# Designing a minibinder against a hemerythrin-like protein

Our target is a hemerythrin-like domain-containing protein from Gammaproteobacteria.

Target sequence: MWDPFLDLGIESIDKQHRRIVDFINDLHEAHTSHNRLSVARTLDDLVDYTVTHFAFEEQLMKAAKYPLYDEHIKNHASFTAHIYQYKQRYEAGEDIVLPLISKLKLWLIHHIDVEDRKYIPYVNKNTTQSWIQTALTQFWKLTS

Starting minibinder: QSISFEQLAFLAFYFFTASSEEDSDKFPEELAALEKIIEAMLKNPGKYSPDEIRFLRRMLSSLRRRRRRRQ

In silico complex, binder last:
Amino acid sequence: MWDPFLDLGIESIDKQHRRIVDFINDLHEAHTSHNRLSVARTLDDLVDYTVTHFAFEEQLMKAAKYPLYDEHIKNHASFTAHIYQYKQRYEAGEDIVLPLISKLKLWLIHHIDVEDRKYIPYVNKNTTQSWIQTALTQFWKLTS
Amino acid sequence: QSISFEQLAFLAFYFFTASSEEDSDKFPEELAALEKIIEAMLKNPGKYSPDEIRFLRRMLSSLRRRRRRRQ
């Protein structure tokens, strides 16, 4: 369930945060349906999306010379390590889906409202689109 | 001449997550090309930090898993 209060004002970041919430809800639905394959697939997709989201934020903060960059990436690394631990426990057959969902929701709300909100004033919204366009241009040059 | 790690992170985001309203299966050729780019980057691991190598390996594993889903 998305709370508009969590919108930070950067469209790409806000969409990414909403998508993570969608993955968390999908994970819960897969679990309550007792579909173990669907849980595993959704968990893989959630982890992949979250790690990619962190990499994107870290590049924005680095380019913006955000003063608390080092602290922020340590928070990302710590959360990533925890998600992987839960994924490994799930693969080993442990019943961890509901505890994981609870931790994800609490962490995500705190991360967005407290940690991400601090870097937003440093990021130039127009420059972010330019970096993506530059990367796409280089990609198509290399693959044409 | 080559894609930097910063550019790779933006490309992974674009093709894998943010530009698609649906799942990433919309860009199978682009994802396959990205997989090959990451493989080439990992042949020269000394150019990257340990954190960057870890991301590259995680992304490669994810792209391979998604490709197998399409088979």
């Amino acid at each position: 369930m998305w709370d508009p209060f969590l919108d930070l004002g950067i469209e790409s970041i806000d969409k990414q945060h909403r998508r993570i919430v969608d993955f968390i809800n999908d994970l819960h639905e897969a679990h309550t349906s007792h579909n173990r394959l669907s849980v595993a697939r959704t968990l893989d997709d959630l982890v992949d999306y979250t790690v990619t989201h962190f990499a994107f934020e870290e590049q924005l903060m680095k380019a913006a010379k955000y003063p608390l960059y080092d602290e922020h990436i340590k928070n990302h690394a710590s959360f990533t390590a925890h998600i992987y631990q839960y994924k490994q426990r799930y693969e080993a057959g442990e019943d961890i889906v509901l505890p994981l969902i609870s931790k994800l929701k609490l962490w995500l709300i705190h991360h967005i409202d407290v940690e991400d909100r601090k870097y937003i004033p440093y990021v130039n919204k127009n420059t972010t689109q330019s970096w993506i366009q530059t990367a796409l241009t280089q990609f198509w040059k290399l693959t044409s | 001449q080559s894609i930097s790690f910063e550019q790779l992170a933006f490309l992974a985001f674009y093709f894998f997550t943010a530009s698609s309203e649906e799942d990433s299966d919309k860009f199978p050729e682009e994802l396959a090309a990205l997989e090959k780019i990451i493989e080439a980057m990992l042949k020269n691991p000394g150019k990257y930090s340990p954190d960057e190598i870890r991301f590259l390996r995680r992304m490669l594993s994810s792209l391979r898993r998604r490709r197998r889903r399409r088979q």

Every structure and binding outcome here is a computational prediction, and none has been measured.

## Helix 3 and the target surface around D48

We begin with R58H, in the binder's helix 3. After this mutation, predicted affinity for the target is far higher. The starting design has no reliable bound arrangement, whereas H58 hydrogen-bonds to target D48 and Y84 and rests against V51 and Y84. A compact polar ring may fit here better than a long, flexible arginine, though we have no earlier contacts to compare. This variant becomes the working design.

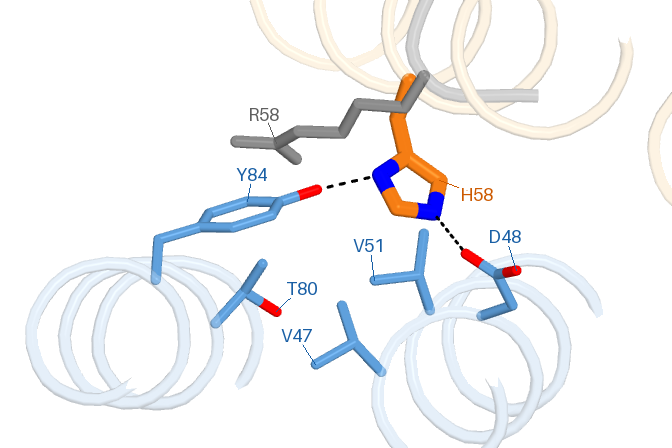
R58H near target D48, V51 and Y84, with the old side chain gray, the new one orange and target residues blue. Only one of the repeated predictions is pictured each time, with dashes for its possible hydrogen bonds; a bond that most other predictions lack is treated as absent in the text.

Further along the helix comes R65Q. Compared with the working design, modelled affinity drops sharply. The arginine lies against target D44 and forms salt bridges with D44 and D48. Glutamine is polar but neutral, so it cannot replace those charge pairs, which probably explains why the variant has no dependable placement on the target.

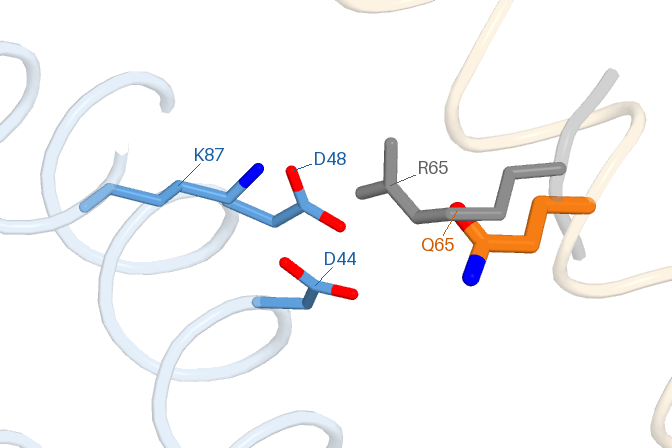
R65Q with target D44, D48 and K87.

## Helix 1 and the N-terminal loop

In binder helix 1, F13D makes predicted binding much weaker. The phenylalanine sits against target Q16 and F56; with aspartate, the model cannot settle on a complex. Two things change at once, since a ring leaves and a charge arrives, and this variant alone cannot tell us which matters.

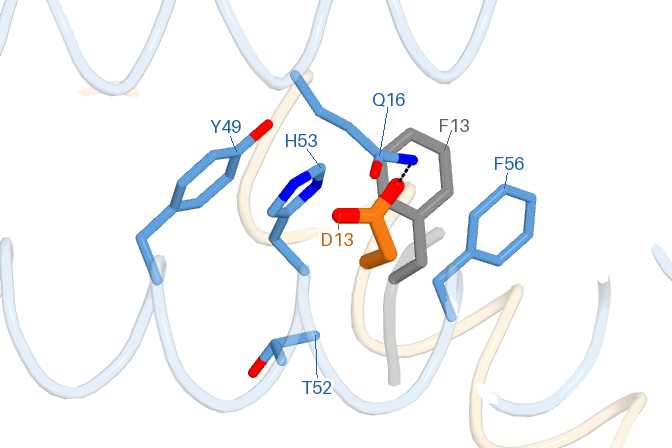
F13D with target Q16, Y49, T52, H53 and F56.

If the binder takes on F15I, in the same helix, its engagement with the target is expected to be severely impaired. F15 nestles among target L136, F139 and W140, and the variant has no convincing binding mode. Isoleucine is hydrophobic too, so the patch seems to need the reach or flat shape of the ring.

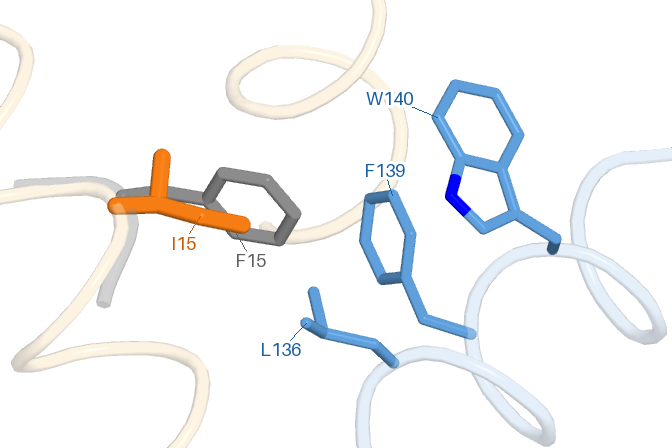
F15I with target L136, F139 and W140.

Swapped into the working design, I3L impairs predicted binding. From the binder's N-terminal loop, I3 touches target Q138, F139 and L142. Leucine is the same size and only branches differently, yet the complex becomes uncertain. Shape may matter here, but the contacts don't tell us how.

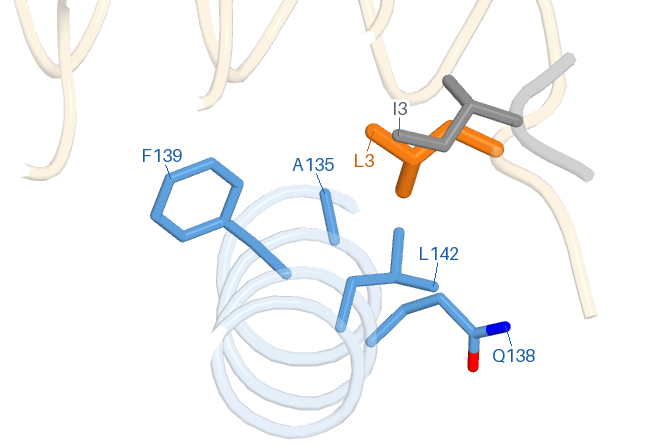
I3L with target A135, Q138, F139 and L142.

## Charged positions on helices 2 and 3

Back in helix 3, after R65M the computed affinity is far lower. Methionine keeps much of arginine's length but cannot form its salt bridges to target D44 and D48, and no reliable complex emerges. Taken with glutamine, this suggests that the positive charge is what counts.

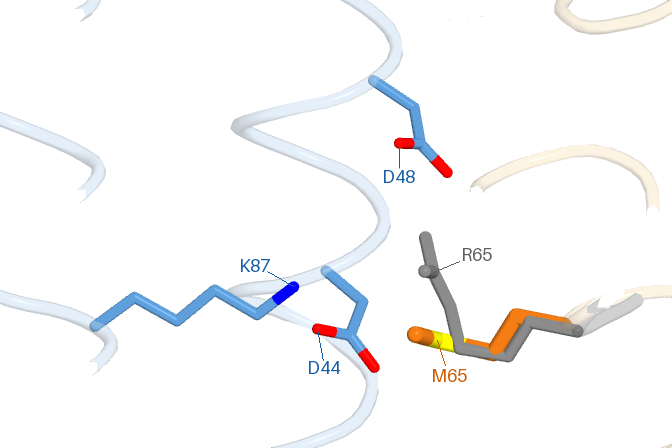
R65M, laid onto the working design's pose, with target D44, D48 and K87.

Following E30F, in binder helix 2, predicted affinity decreases. Both the glutamate and the new ring lie against target F139 and W140, so the position gains no partner. Elsewhere, binder H58 picks up target D48, but binder F15 loses target L136 and F139, and binder E21 loses target R19. The added ring may be crowding out useful packing.

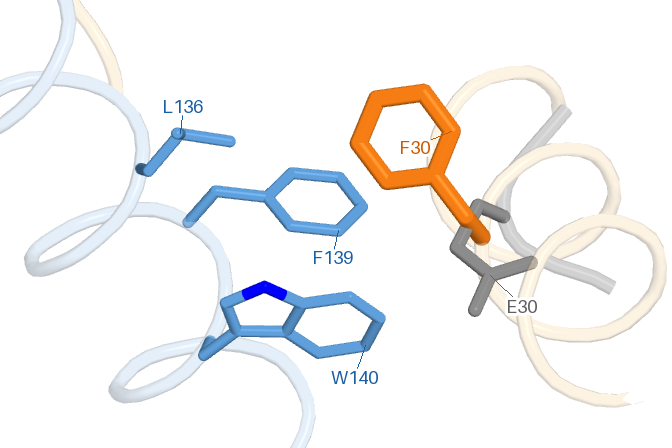
E30F with target L136, F139 and W140.

Near the end of helix 3, R69N makes little difference to modelled binding. The arginine forms a salt bridge with target D45, but it also leans on target R41, a like charge. Asparagine makes no lasting contact, and binder E21 comes away from target R19 and Y49. Perhaps the attraction and repulsion at this position roughly cancel.

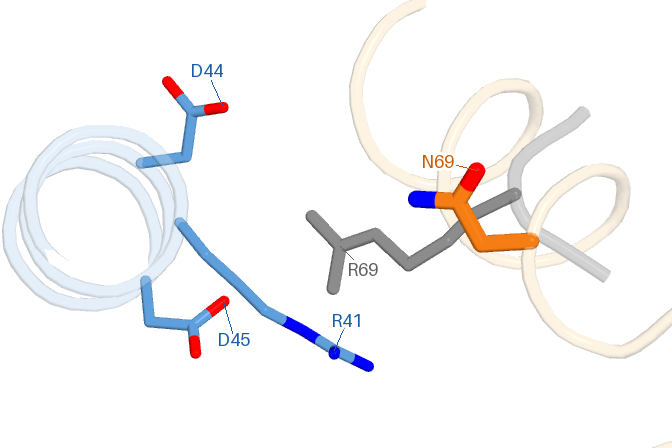
R69N with target R41, D44 and D45.

If the binder takes on R69Q instead, predicted engagement is essentially preserved. Glutamine also gives up both target D45 and R41 without finding a steady partner. So a salt bridge can be dispensable, at least with a like charge beside it. We carry neither substitution forward.

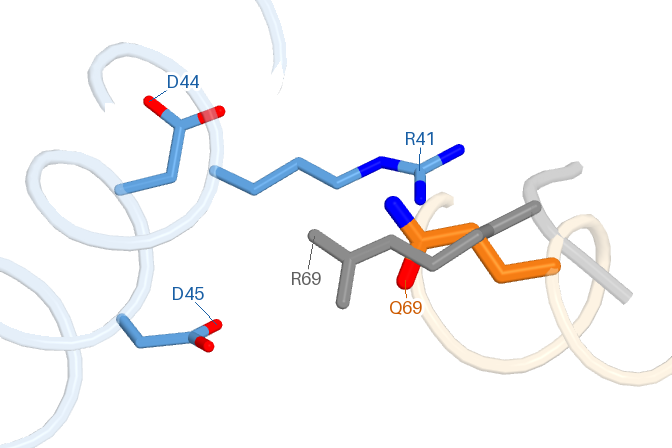
R69Q with target R41, D44 and D45.

Swapped in one turn earlier, R66I greatly impairs predicted binding. Binder R66 forms salt bridges with target D45 and D48, and with isoleucine the binder finds no clear resting place. A hydrophobic side chain offers those carboxylates no charged partner, which is the likely cost.

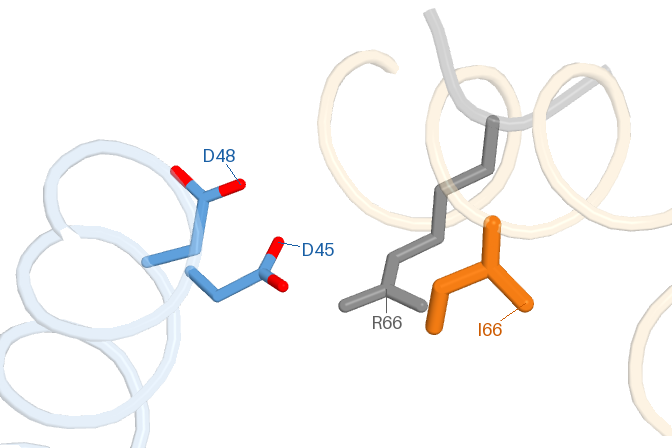
R66I with target D45 and D48.

## The aromatic residues of helix 1

After F15K, modelled affinity is far lower. Lysine puts a charge where the binder's ring meets target L136, F139 and W140, and the model gives no trustworthy complex. Neither a charged chain nor a smaller hydrophobic one replaces phenylalanine, consistent with a need for broad nonpolar packing.

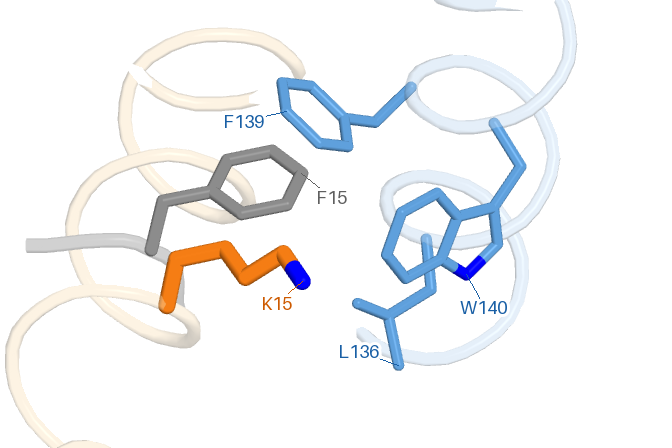
F15K with target L136, F139 and W140.

Following F13S, predicted affinity increases greatly. The phenylalanine touches target Q16 and F56, while serine tucks against A55 and F56. Binder Y14 now reaches target F56, and binder T17 packs against and hydrogen-bonds to target Q16. In exchange, binder F5 and E6 lose target Q59, and binder Q7 loses target A135.

A small residue apparently lets the helix reseat itself. The ring is therefore dispensable, and the trouble with aspartate is probably its charge beside a hydrophobic surface. F13S joins the working design.

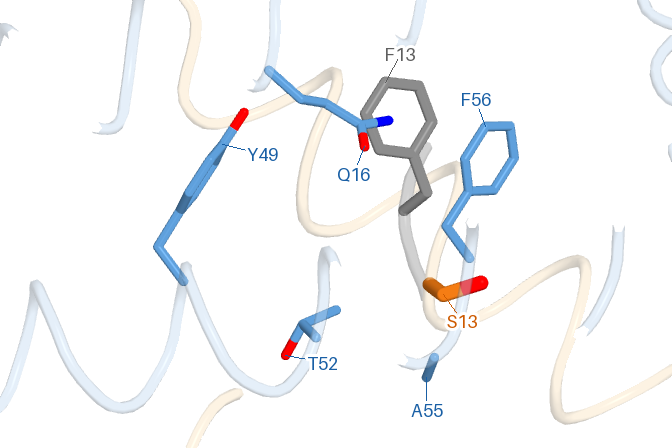
F13S with target Q16, Y49, T52, A55 and F56.

One turn back, F10L makes predicted binding stronger. The phenylalanine meets target F56, Q59, L60, W131, I132 and A135; leucine keeps these except for L60 and A135. Meanwhile, binder I3 gains packing on target Q138 and F139, and binder E6 on target K62. A smaller hydrophobic residue may let its neighbors sit closer, so we should look beyond the mutated position. We keep F10L.

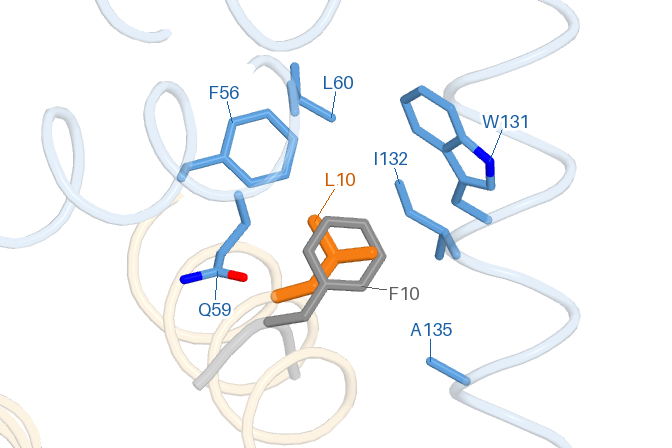
F10L with target F56, Q59, L60, W131, I132 and A135.

## Around target F139 and Q59

If the binder takes on E30Y, in helix 2, its engagement is expected to be impaired. Glutamate now touches only target F139, and tyrosine adds W140. Binder A33 gains target F139, and binder T17 gains a backbone hydrogen bond to target Y49. However, binder E6 loses packing on target K62, and binder S20 loses both its backbone hydrogen bond to target R19 and its packing on Y49. As with phenylalanine, a ring here seems to disturb contacts elsewhere.

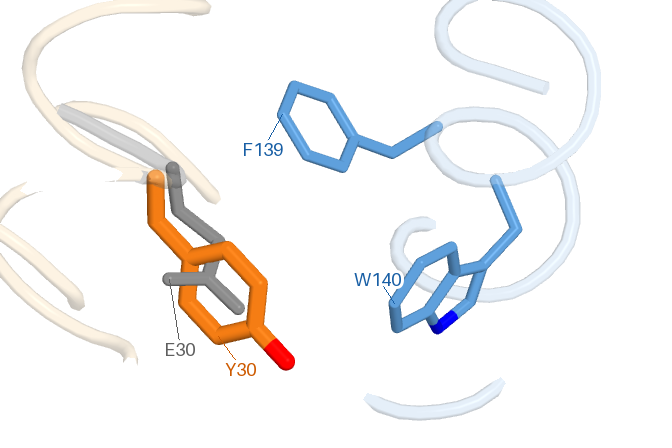
E30Y with target F139 and W140.

Swapped into helix 1, E6R badly impairs modelled binding. The binder's glutamate lies against target K62 and forms a salt bridge with it. Arginine turns to target Q59 and W131, and binder A33 gains target F139. That new packing apparently cannot make up for reversing the charge beside a lysine.

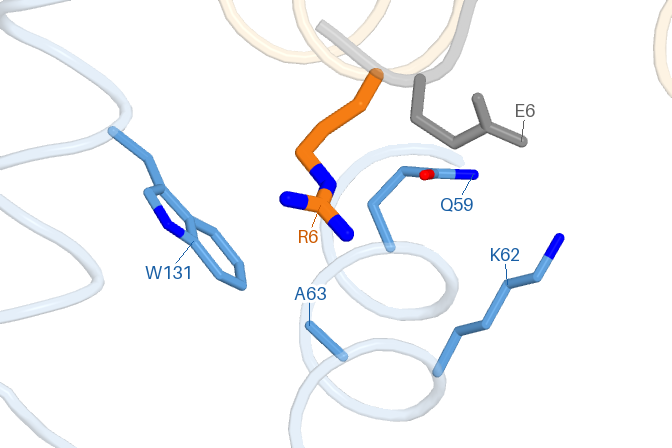
E6R with target Q59, K62, A63 and W131.

After I37V, in helix 2, predicted affinity is about the same. Valine touches target F139, just as isoleucine does. Binder A33 gains target F139 and W140, while binder I3 loses target Q138 and binder E30 loses target F139. These shifts appear to balance, and the working design keeps isoleucine.

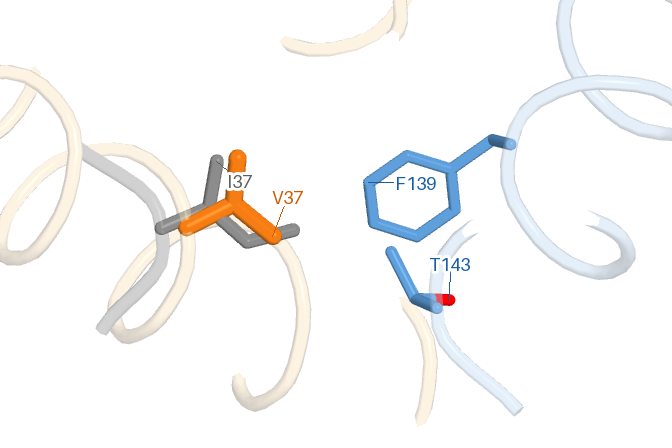
I37V with target F139 and T143.

Following A33V, also in helix 2, computed affinity is roughly maintained. Alanine only grazes target F139 and T143, whereas valine packs against both. The contacts don't explain why the closer fit brings no benefit, and we stay with alanine.

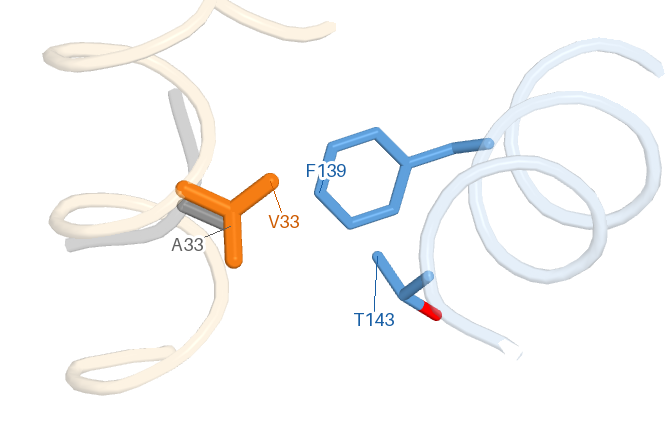
A33V with target F139 and T143.

The same substitution in helix 1, A9V, makes predicted binding much weaker. Alanine rests on target Q59, and valine adds A55. Binder E6, L10 and Y14 gain target Q59, A135 and L136, respectively. But binder E6 loses its salt bridge and packing with target K62, and binder I3 loses target F139. The extra bulk probably nudges the helix out of position.

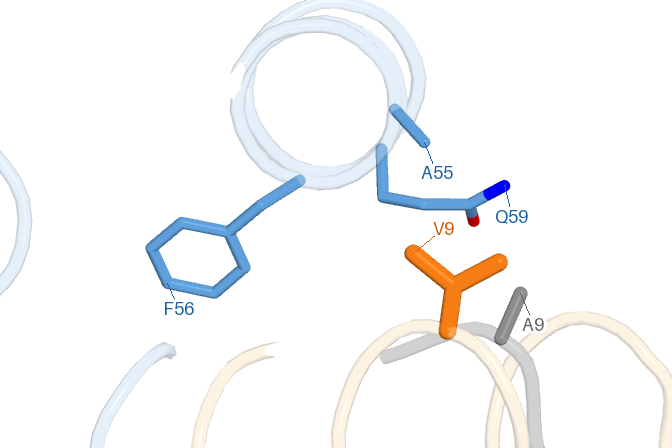
A9V with target A55, F56 and Q59.

## The assembled interface

The best design overall carries R58H, F13S and F10L. Its predicted binding is far stronger than at the start, and its interface is modelled with confidence.

Final sequence: QSISFEQLALLASYFFTASSEEDSDKFPEELAALEKIIEAMLKNPGKYSPDEIRFLRHMLSSLRRRRRRRQ

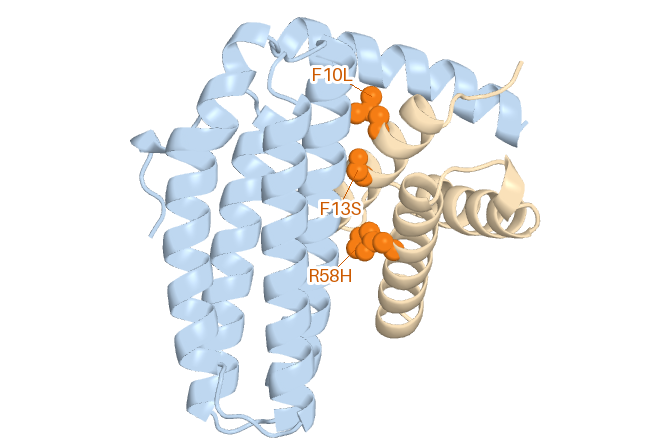
The whole final complex, with the target pale blue, the binder pale orange and the side chains that differ from the start as orange spheres.

## What this target wants from a binder

Along binder helix 1, the predictions favor carefully sized side chains: alanine at 9, leucine at 10 and serine at 13, facing the target surface around A55, F56 and Q59. They favor phenylalanine at binder 15, beside target L136, and isoleucine at binder 3, against target Q138, F139 and L142. On helix 3 they favor histidine at 58, which in the final model rests on target D48 and V51 and hydrogen-bonds to T52.

They also favor matched charges: glutamate at binder 6 for target K62, and arginine at binder 65 and 66 for the target's acidic patch of D44, D45 and D48, although R66 was tested in an earlier design and is not among the final model's contacts. Binder positions 33, 37 and 69 tolerate the substitutions tried.

The predictions argue against neutralizing those arginines at binder 65 and 66, reversing the charge at 6, placing aspartate at 13 or lysine at 15, and adding bulk at 9 or a ring at 30. Above all, they favor side chains that let the whole interface fit, even when that means fewer contacts for the mutated residue.